Mutating a minibinder against the TnsA endonuclease

The starting design is a 72-residue helical minibinder that sits on TnsA endonuclease from Nostocales (possibly just one domain of it), using its second and third helices and the loop between them. All structures and outcomes here are computed, with effects on binding inferred from modelled complexes rather than measured.

Target: MKMNTIIWWESQIERDYIYLLEIDKSVLAYQGQPFRITYSDNGILRTYTPDFWVTRPDKQQVVEVKPVSKINSPENLNLFRHIHILCQQQGREFVVVTDTMIRIQPKLNVIRIWGNEIRA

Starting binder: MSLAEARRLRAELIREMIEAARRGDLKRFGELFEEWHRRLAGYPNPDVGLQLPSSVFVAYADAVERRRRAAQ

Modelled complex:
């Protein structure tokens, strides 16, 4: 039962990504919200829970699923910087997956929207 | 496009996006990100176009921070 449009929309993107993981034969295992990461942000302790942890034959991936419209927020850019360093230290790959990468059919419309938002 | 060609293009676009961000050319960064979607996002092997390594976004974040500091 969908009760909130914003929550429904974000849940739908994550649901679509899970479907892609289920059909991807190179995915051995995955876990949603797998663990909490604590990091220091200018002396302030913050926590981050990745959207997914994905195991493939030759690597483990920490995955953040994010609408492209939210990528540029200062909070997300700062998060990416901290989590990138931590994942490198642990030998884990940190990757970002956007809604535009998941939704191939909307790609032509999204490219026109991205062109206005990014190029300007 | 073959898988080998797609992986070469992937590596090239990642390198070019990082390089554009490092020199502050965010218009070029956006053009390269659009090219990623046009050429790679729909590629059948999901690890080719469904995800970007965080290093791209870190380079972008550093460029945004440098621009912000220069405006102060």
């Amino acid at each position: 039962m969908k009760m909130n449009t914003i929550i429904w929309w974000e849940s739908q993107i994550e649901r679509d990504y899970i479907y892609l993981l289920e059909i991807d034969k190179s995915v051995l295992a995955y876990q949603g919200q797998p663990f909490r990461i604590t990091y220091s942000d200018n002396g302030i302790l913050r926590t981050y829970t990745p959207d997914f942890w994905v195991t493939r034959p030759d690597k483990q991936q920490v995955v953040e699923v994010k609408p492209v419209s939210k990528i540029n927020s200062p909070e997300n850019l700062n998060l990416f910087r901290h989590i990138h360093i931590l994942c490198q230290q642990q030998g884990r790959e940190f990757v970002v997956v956007t809604d535009t990468m998941i939704r191939i059919q909307p790609k032509l419309n999204v490219i026109r929207i991205w062109g206005n938002e990014i190029r300007a | 496009m073959s898988l080998a060609e797609a992986r070469r293009l992937r590596a090239e676009l990642i390198r070019e996006m990082i390089e554009a961000a490092r020199r502050g050319d965010l218009k070029r960064f956006g053009e390269l990100f659009e090219e990623w979607h046009r050429r790679l996002a729909g590629y059948p092997n999901p690890d080719v176009g469904l995800q970007l390594p965080s290093s791209v976004f870190v380079a972008y974040a550093d460029a945004v921070e440098r621009r912000r500091r220069a405006a102060q």

In binder helix 2, Phe33 and His37 lean on target Met101, and His37 hydrogen bonds to target Thr100. In the loop, Leu50 rests against target Leu20, Met101 and Ile102, while Leu52 pairs backbones with target Val96. In helix 3, Ser54 hydrogen bonds to target His84 and the Phe94 backbone, Phe57 nestles against target Ile71, Phe80 and Val96, and Asp62 forms a salt bridge with target Arg81.

Mutations are always in the binder, and each mutant is compared with its parent, the best design up to that point.

1. Serine 54 to asparagine with phenylalanine 57 to tyrosine: a much worse predicted binder. The mutant cannot be placed reliably, so only the old contacts offer clues. Asparagine may disturb the hydrogen bonds of Ser54, and tyrosine may push a hydroxyl into the greasy site of Phe57. The starting design stays the parent.

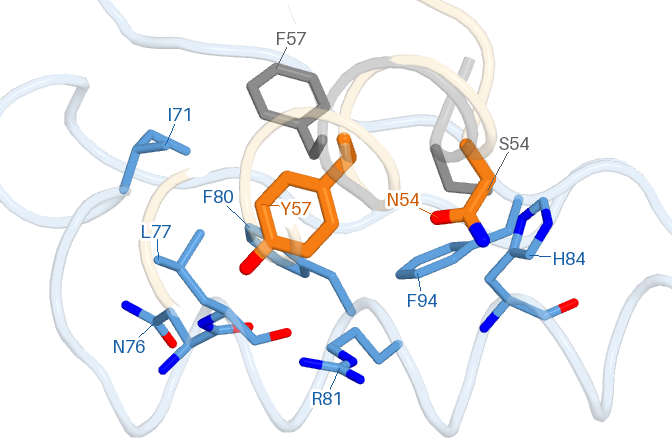
Serine 54 to asparagine and phenylalanine 57 to tyrosine, overlaid on the parent's pose near target Phe80, His84 and Phe94, with old side chains gray, new ones orange and target residues blue. Each close-up shows one of several predicted models, with close polar atoms joined by dashes; the text counts only contacts that most of the models share.

2. The predicted effect of glutamate 65 to aspartate on affinity is detrimental. In helix 3, Glu65 only grazes target Arg81, whereas Asp65 forms a salt bridge with it. Binder Asp47 gains another with target Lys59, but Tyr60 leaves target Leu77. The lost packing may outweigh the new charge pairs, since exposed salt bridges often contribute little. The parent is unchanged.

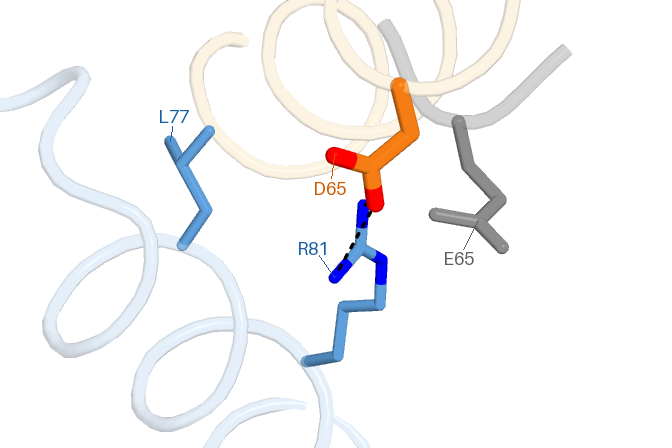
Glutamate 65 to aspartate beside target Leu77 and Arg81.

3. Taken alone, aspartate 47 to tyrosine may well tighten binding, going by the prediction. Asp47, in the loop, merely brushes target Arg56. Tyr47 lies against target Asp24 and Gln105, although binder Pro46 loses its contact with Asp24. The broad ring probably covers surface that a short acid cannot. This mutant becomes the parent.

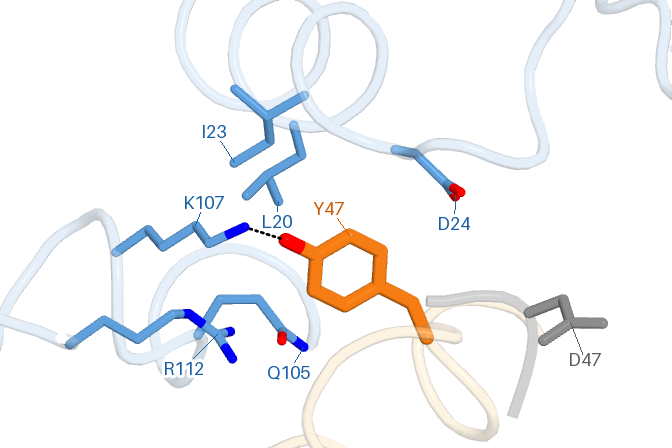
Aspartate 47 to tyrosine near target Asp24 and Gln105, with the old binder overlaid on the new pose.

4. With glycine 42 to asparagine and glutamate 65 to glutamine, the modelled interface becomes far weaker. Both positions go from marginal to real contact: loop residue Asn42 meets target Ile104, and Gln65 hydrogen bonds to target Arg81. Binder Ala61 loses its backbone hydrogen bond to that arginine. These contacts hardly explain so large a drop, though the loop may need glycine's flexibility. Neither mutation is kept.

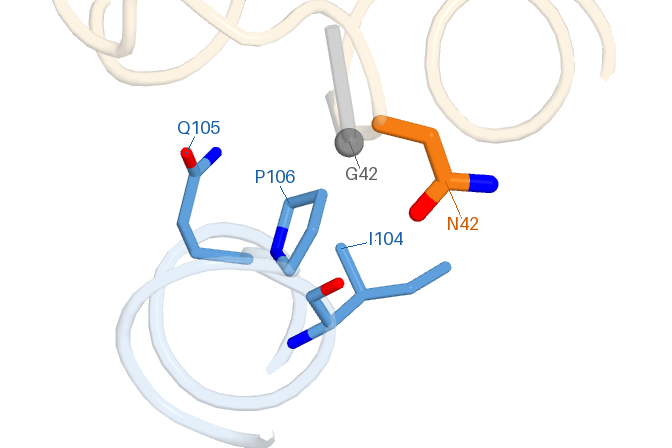
Glycine 42 to asparagine beside target Ile104, Gln105 and Pro106.

5. After leucine 50 to phenylalanine and glutamate 65 to phenylalanine, predicted affinity is much lower. Phe50 keeps target Tyr17 and Val97 but trades Leu20 and Ile102 for Gln105, while Phe65 settles on target Leu77 and Arg81. Despite new hydrogen bonds elsewhere, binder Phe57 loses target Phe80, and Ala61 loses its bond to Arg81. The added bulk may unseat helix 3. The parent stands.

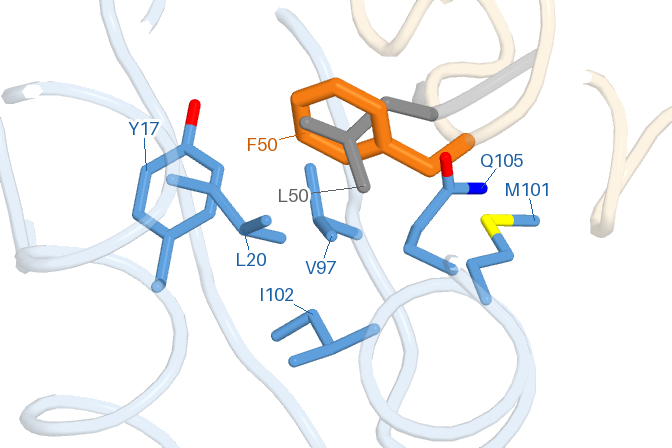
Leucine 50 to phenylalanine among target Tyr17, Leu20, Val97 and Ile102.

6. According to the prediction, the mutant combining asparagine 45 to tyrosine, serine 54 to tryptophan and serine 55 to leucine binds far worse than the parent. No dependable pose emerges. Asn45 and Ser55 are peripheral in the parent, so my suspect is tryptophan crowding the spot where Ser54 meets target His84 and Phe94. All three are dropped.

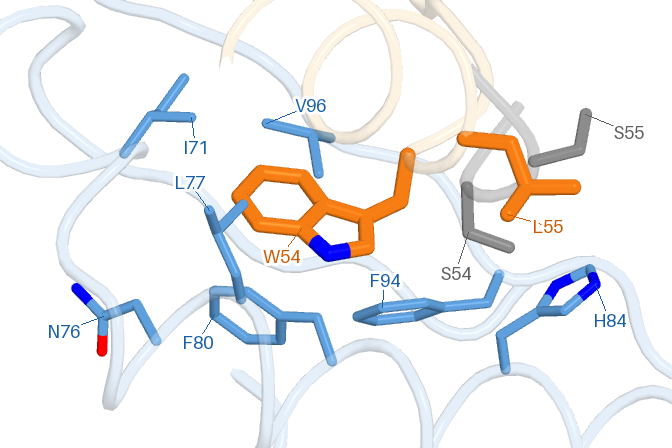
Serine 54 to tryptophan and serine 55 to leucine near target Phe80, His84 and Phe94.

7. Valine 58 to glutamine with tyrosine 60 to isoleucine: a much poorer binder in the model. Its position on the target is uncertain. In the parent's helix 3, Val58 fits against target Arg81 and His84, and Tyr60 against target Asn72 and Leu77. A longer polar chain or the missing ring could spoil that fit. The parent stays.

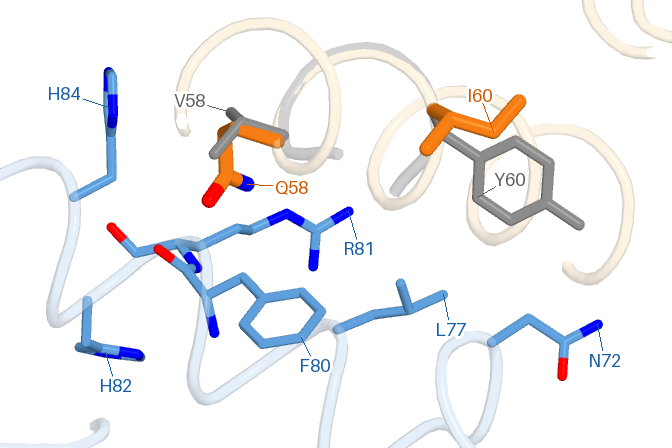
Valine 58 to glutamine and tyrosine 60 to isoleucine, overlaid on the parent's pose near target Asn72, Leu77, Arg81 and His84.

8. The expected effect of histidine 37 to leucine on affinity is strongly detrimental. Leucine cannot make histidine's hydrogen bond to target Thr100, and here it only skims Thr100, Met101 and Ile104. Binder Val58 also comes off target Arg81. In this parent, the bond seems to be lost without any packing to replace it, and His37 is retained.

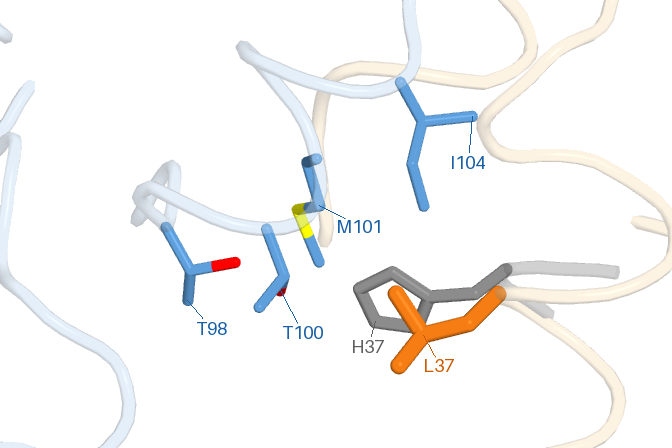
Histidine 37 to leucine beside target Thr100, Met101 and Ile104.

9. Taken together, leucine 50 to glutamine, leucine 52 to valine and phenylalanine 57 to asparagine may well bind far less tightly than the parent, the model suggests. It finds no convincing placement. All three original residues make hydrophobic contacts, and replacing the ring against target Ile71, Phe80 and Val96 with a small amide is a plausible culprit. None is carried forward.

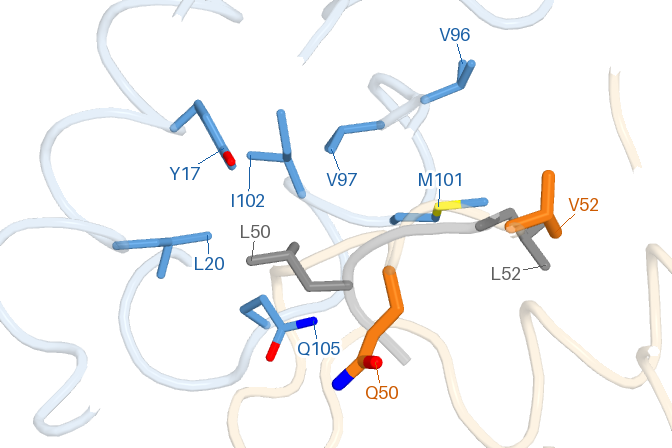
Leucine 50 to glutamine and leucine 52 to valine, overlaid on the parent's pose near target Leu20, Val96 and Met101.

10. With phenylalanine 33 to arginine and glycine 42 to alanine, the predicted interface becomes much weaker. The binding mode is unresolved. Phe33 covers target Val68 and Met101, a nonpolar patch that probably suits a charge poorly, though alanine could also strain the loop. The parent is kept.

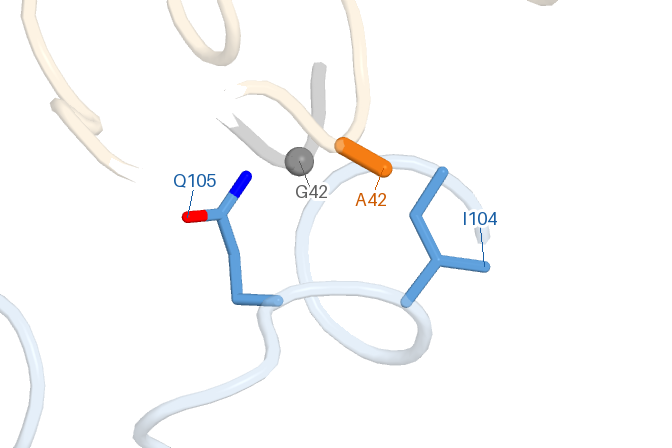
Glycine 42 to alanine near target Ile104 and Gln105.

11. After glutamine 51 to valine and leucine 52 to isoleucine, computed affinity is lower. Both loop positions keep their contacts, 51 with target Val95 and 52 with target Val96 and Met101. Elsewhere, binder Ala41 and Tyr43 gain contacts, but Phe33 loses target Met101, Leu50 loses target Leu20, and Tyr60 loses target Asn72. The beta-branched side chains may shift the loop and its flanking helices. Both are discarded.

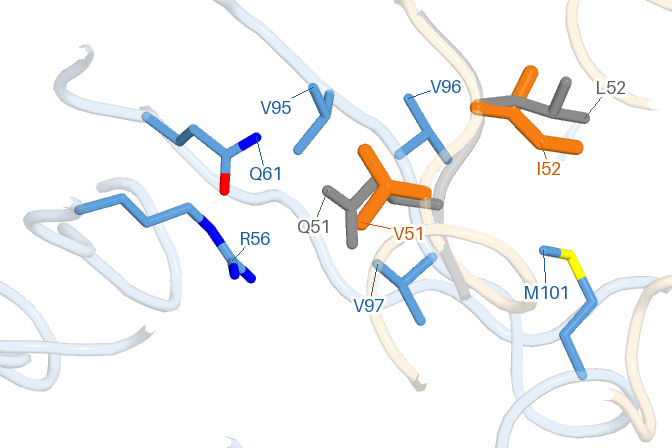
Glutamine 51 to valine and leucine 52 to isoleucine along target Val95, Val96 and Met101.

12. The prediction has tryptophan 36 to phenylalanine with leucine 50 to alanine binding better than the parent. Trp36, in helix 2, hardly reaches target Met101, while Phe36 sits against it. Ala50 gives up leucine's close contacts with target Tyr17, Leu20, Val97 and Ile102, but binder Pro46 now rests on target Leu20 and Asp24. Smaller side chains may let the binder settle better, though the credit cannot be divided. This is the new parent.

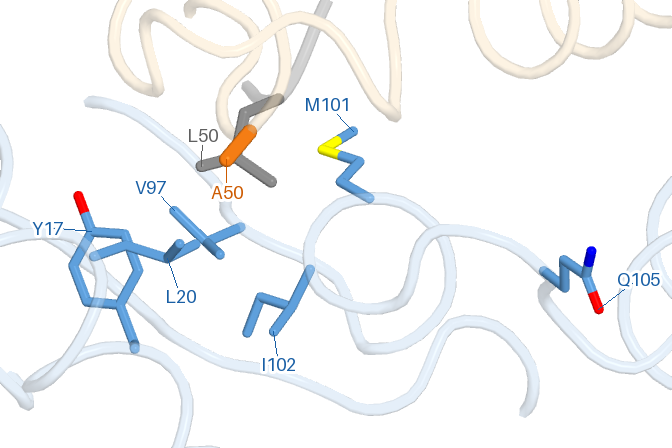
Leucine 50 to alanine among target Tyr17, Leu20, Val97 and Ile102.

13. Glutamate 34 to leucine with valine 58 to leucine: a far weaker predicted binder. No trustworthy complex results. In the parent, Glu34 in helix 2 touches target Ile111, and Val58 tucks against target Phe80, Arg81 and His84. That site may have no room for a longer side chain, even a hydrophobic one. The parent remains.

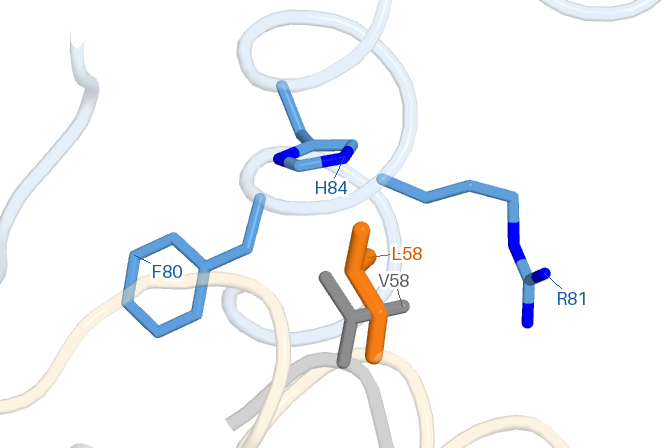
Valine 58 to leucine beside target Phe80, Arg81 and His84.

14. The modelled effect of phenylalanine 36 to leucine, leucine 52 to alanine and valine 58 to asparagine is severely detrimental. The mutant has no reliable pose. Two residues that contact target Met101 shrink, and position 58 turns polar beside target Phe80, so lost hydrophobic packing is a reasonable guess. These mutations are set aside.

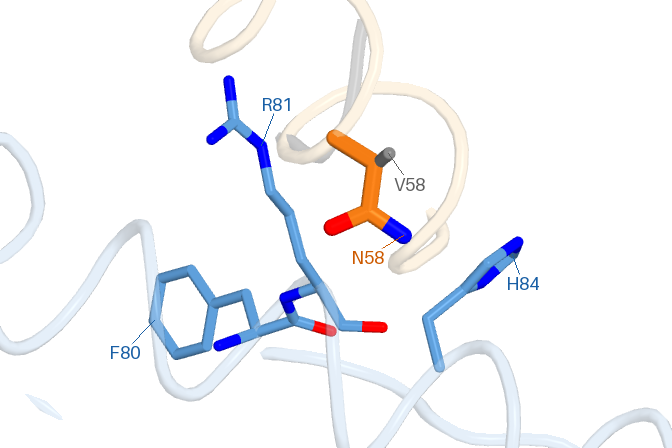
Valine 58 to asparagine, overlaid on the parent's pose near target Phe80, Arg81 and His84.

15. Taken together, lysine 27 to arginine, histidine 37 to leucine and alanine 50 to serine may well give tighter binding than the parent, as modelled. Arg27, in helix 2, makes no lasting target contact, and Ser50 touches as lightly as alanine. Leu37 again forfeits the hydrogen bond, but unlike in mutant 8 it sits snugly on target Thr100 and Met101. Binder Tyr47 also gains target Lys59. Perhaps neighbouring Phe36 helps leucine fit, although no single mutation can be credited. All three enter the parent.

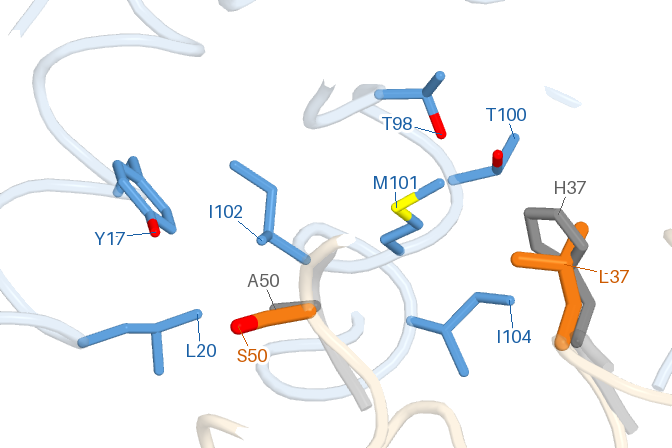
Histidine 37 to leucine and alanine 50 to serine near target Tyr17, Leu20, Thr100 and Met101.

16. With proline 53 to glutamate, the computed interface becomes weaker. Pro53, just before helix 3, lightly touches target Glu93, Phe94 and Val95. Glu53 brings a negative charge close to Glu93, and binder Ser54 loses its packing against target His84. Repulsion is a likely cause, perhaps along with the loss of proline's rigidity. Pro53 stays.

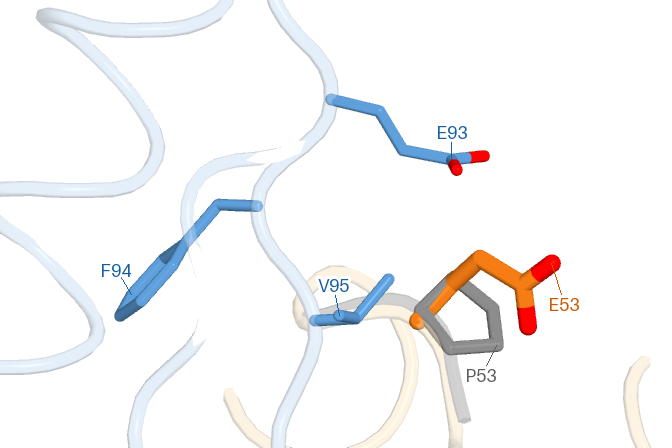
Proline 53 to glutamate beside target Glu93, Phe94 and Val95.

17. After arginine 38 to glutamate, glutamine 51 to asparagine and leucine 52 to valine, expected affinity is far lower. Glu38, in helix 2, only grazes target Lys107. Asn51 hydrogen bonds to target Tyr17 instead of Gln61, and Val52 keeps leucine's contacts. Some contacts appear elsewhere, but binder Phe36 loses target Met101 and Tyr47 loses its packing on target Lys59. A shifted loop may contribute, though the size of the drop is hard to explain. The parent is unchanged.

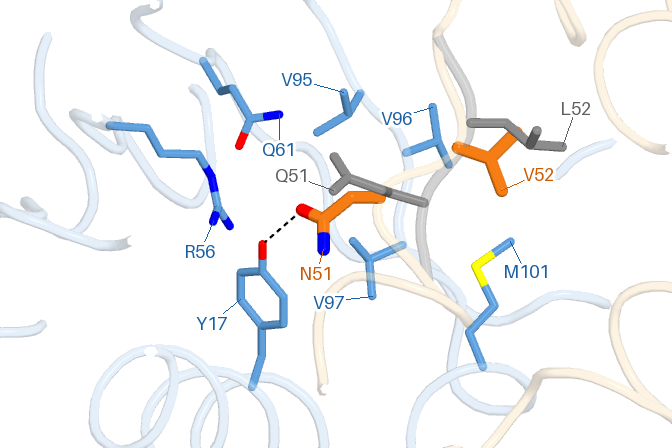
Glutamine 51 to asparagine and leucine 52 to valine near target Tyr17, Gln61, Val95 and Met101.

18. According to the model, glycine 42 to aspartate, serine 50 to glycine and glutamine 51 to serine together bind much worse than the parent. Asp42 and Gly50 make only glancing contact. Ser51 keeps target Val95 but loses the hydrogen bond to target Gln61, and binder Pro46 lifts off target Leu20 and Ile23. Moving a glycine within the loop may alter its shape. None is kept.

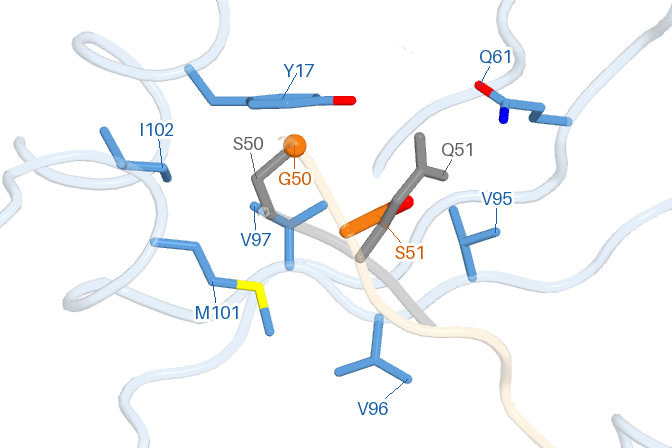
Serine 50 to glycine and glutamine 51 to serine near target Gln61, Val95 and Met101.

19. Serine 50 to valine with proline 53 to glutamate: a worse predicted binder. Val50 makes firmer contact with target Ile102, but binder Pro46 loses target Leu20 and Ile23, and Glu53 again sits near target Glu93. Since Glu53 is unfavorable alone, valine's own effect is unclear. The parent stands.

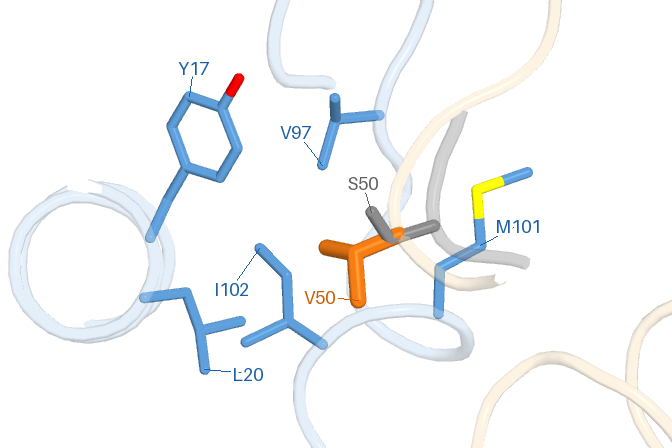
Serine 50 to valine among target Tyr17, Leu20, Val97 and Ile102.

The best design overall is mutant 15, predicted to bind far better than the start and modelled with a confident interface. It carries lysine 27 to arginine, tryptophan 36 to phenylalanine, histidine 37 to leucine, aspartate 47 to tyrosine and leucine 50 to serine.

Final binder: MSLAEARRLRAELIREMIEAARRGDLRRFGELFEEFLRRLAGYPNPYVGSQLPSSVFVAYADAVERRRRAAQ

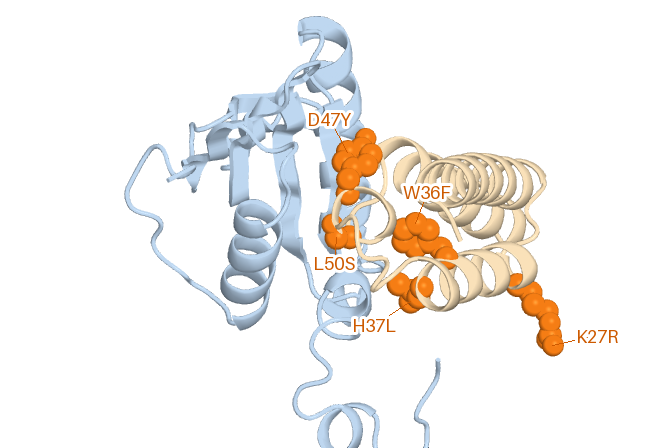
The final complex, with the target pale blue, the binder pale orange and side chains that differ from the start as orange spheres.

So what does this target want? The predictions favor a hydrophobic collar around its Met101, supplied by binder Phe33, Phe36, Leu37, Ala41 and Leu52. Leucine at 37 is context dependent, being favored only alongside other changes. In the loop, they favor Pro46 against target Leu20, Ile23 and Asp24, and a tyrosine at 47, which ends up against target Arg56 and Lys59. They also favor alanine or serine at 50, Gln51 reaching target Gln61, and Leu52 pairing backbones with target Val96.

On helix 3, the favored arrangement keeps a small hydrogen-bonding Ser54 at target His84 and Phe94, an aromatic Phe57 against target Ile71, Phe80 and Val96, and a compact Val58. Beyond them, Tyr60 meets target Asn72 and Leu77, while Ala61 and Asp62 engage target Arg81.

The predictions argue against an acid at 53 near target Glu93, and against giving up Glu65 for extra contact with Arg81. They also disfavor every mutant that replaces binder Phe33, Gly42, Gln51, Leu52, Ser54, Phe57, Val58 or Tyr60, although those positions only change in combination, so the evidence for each one is weaker.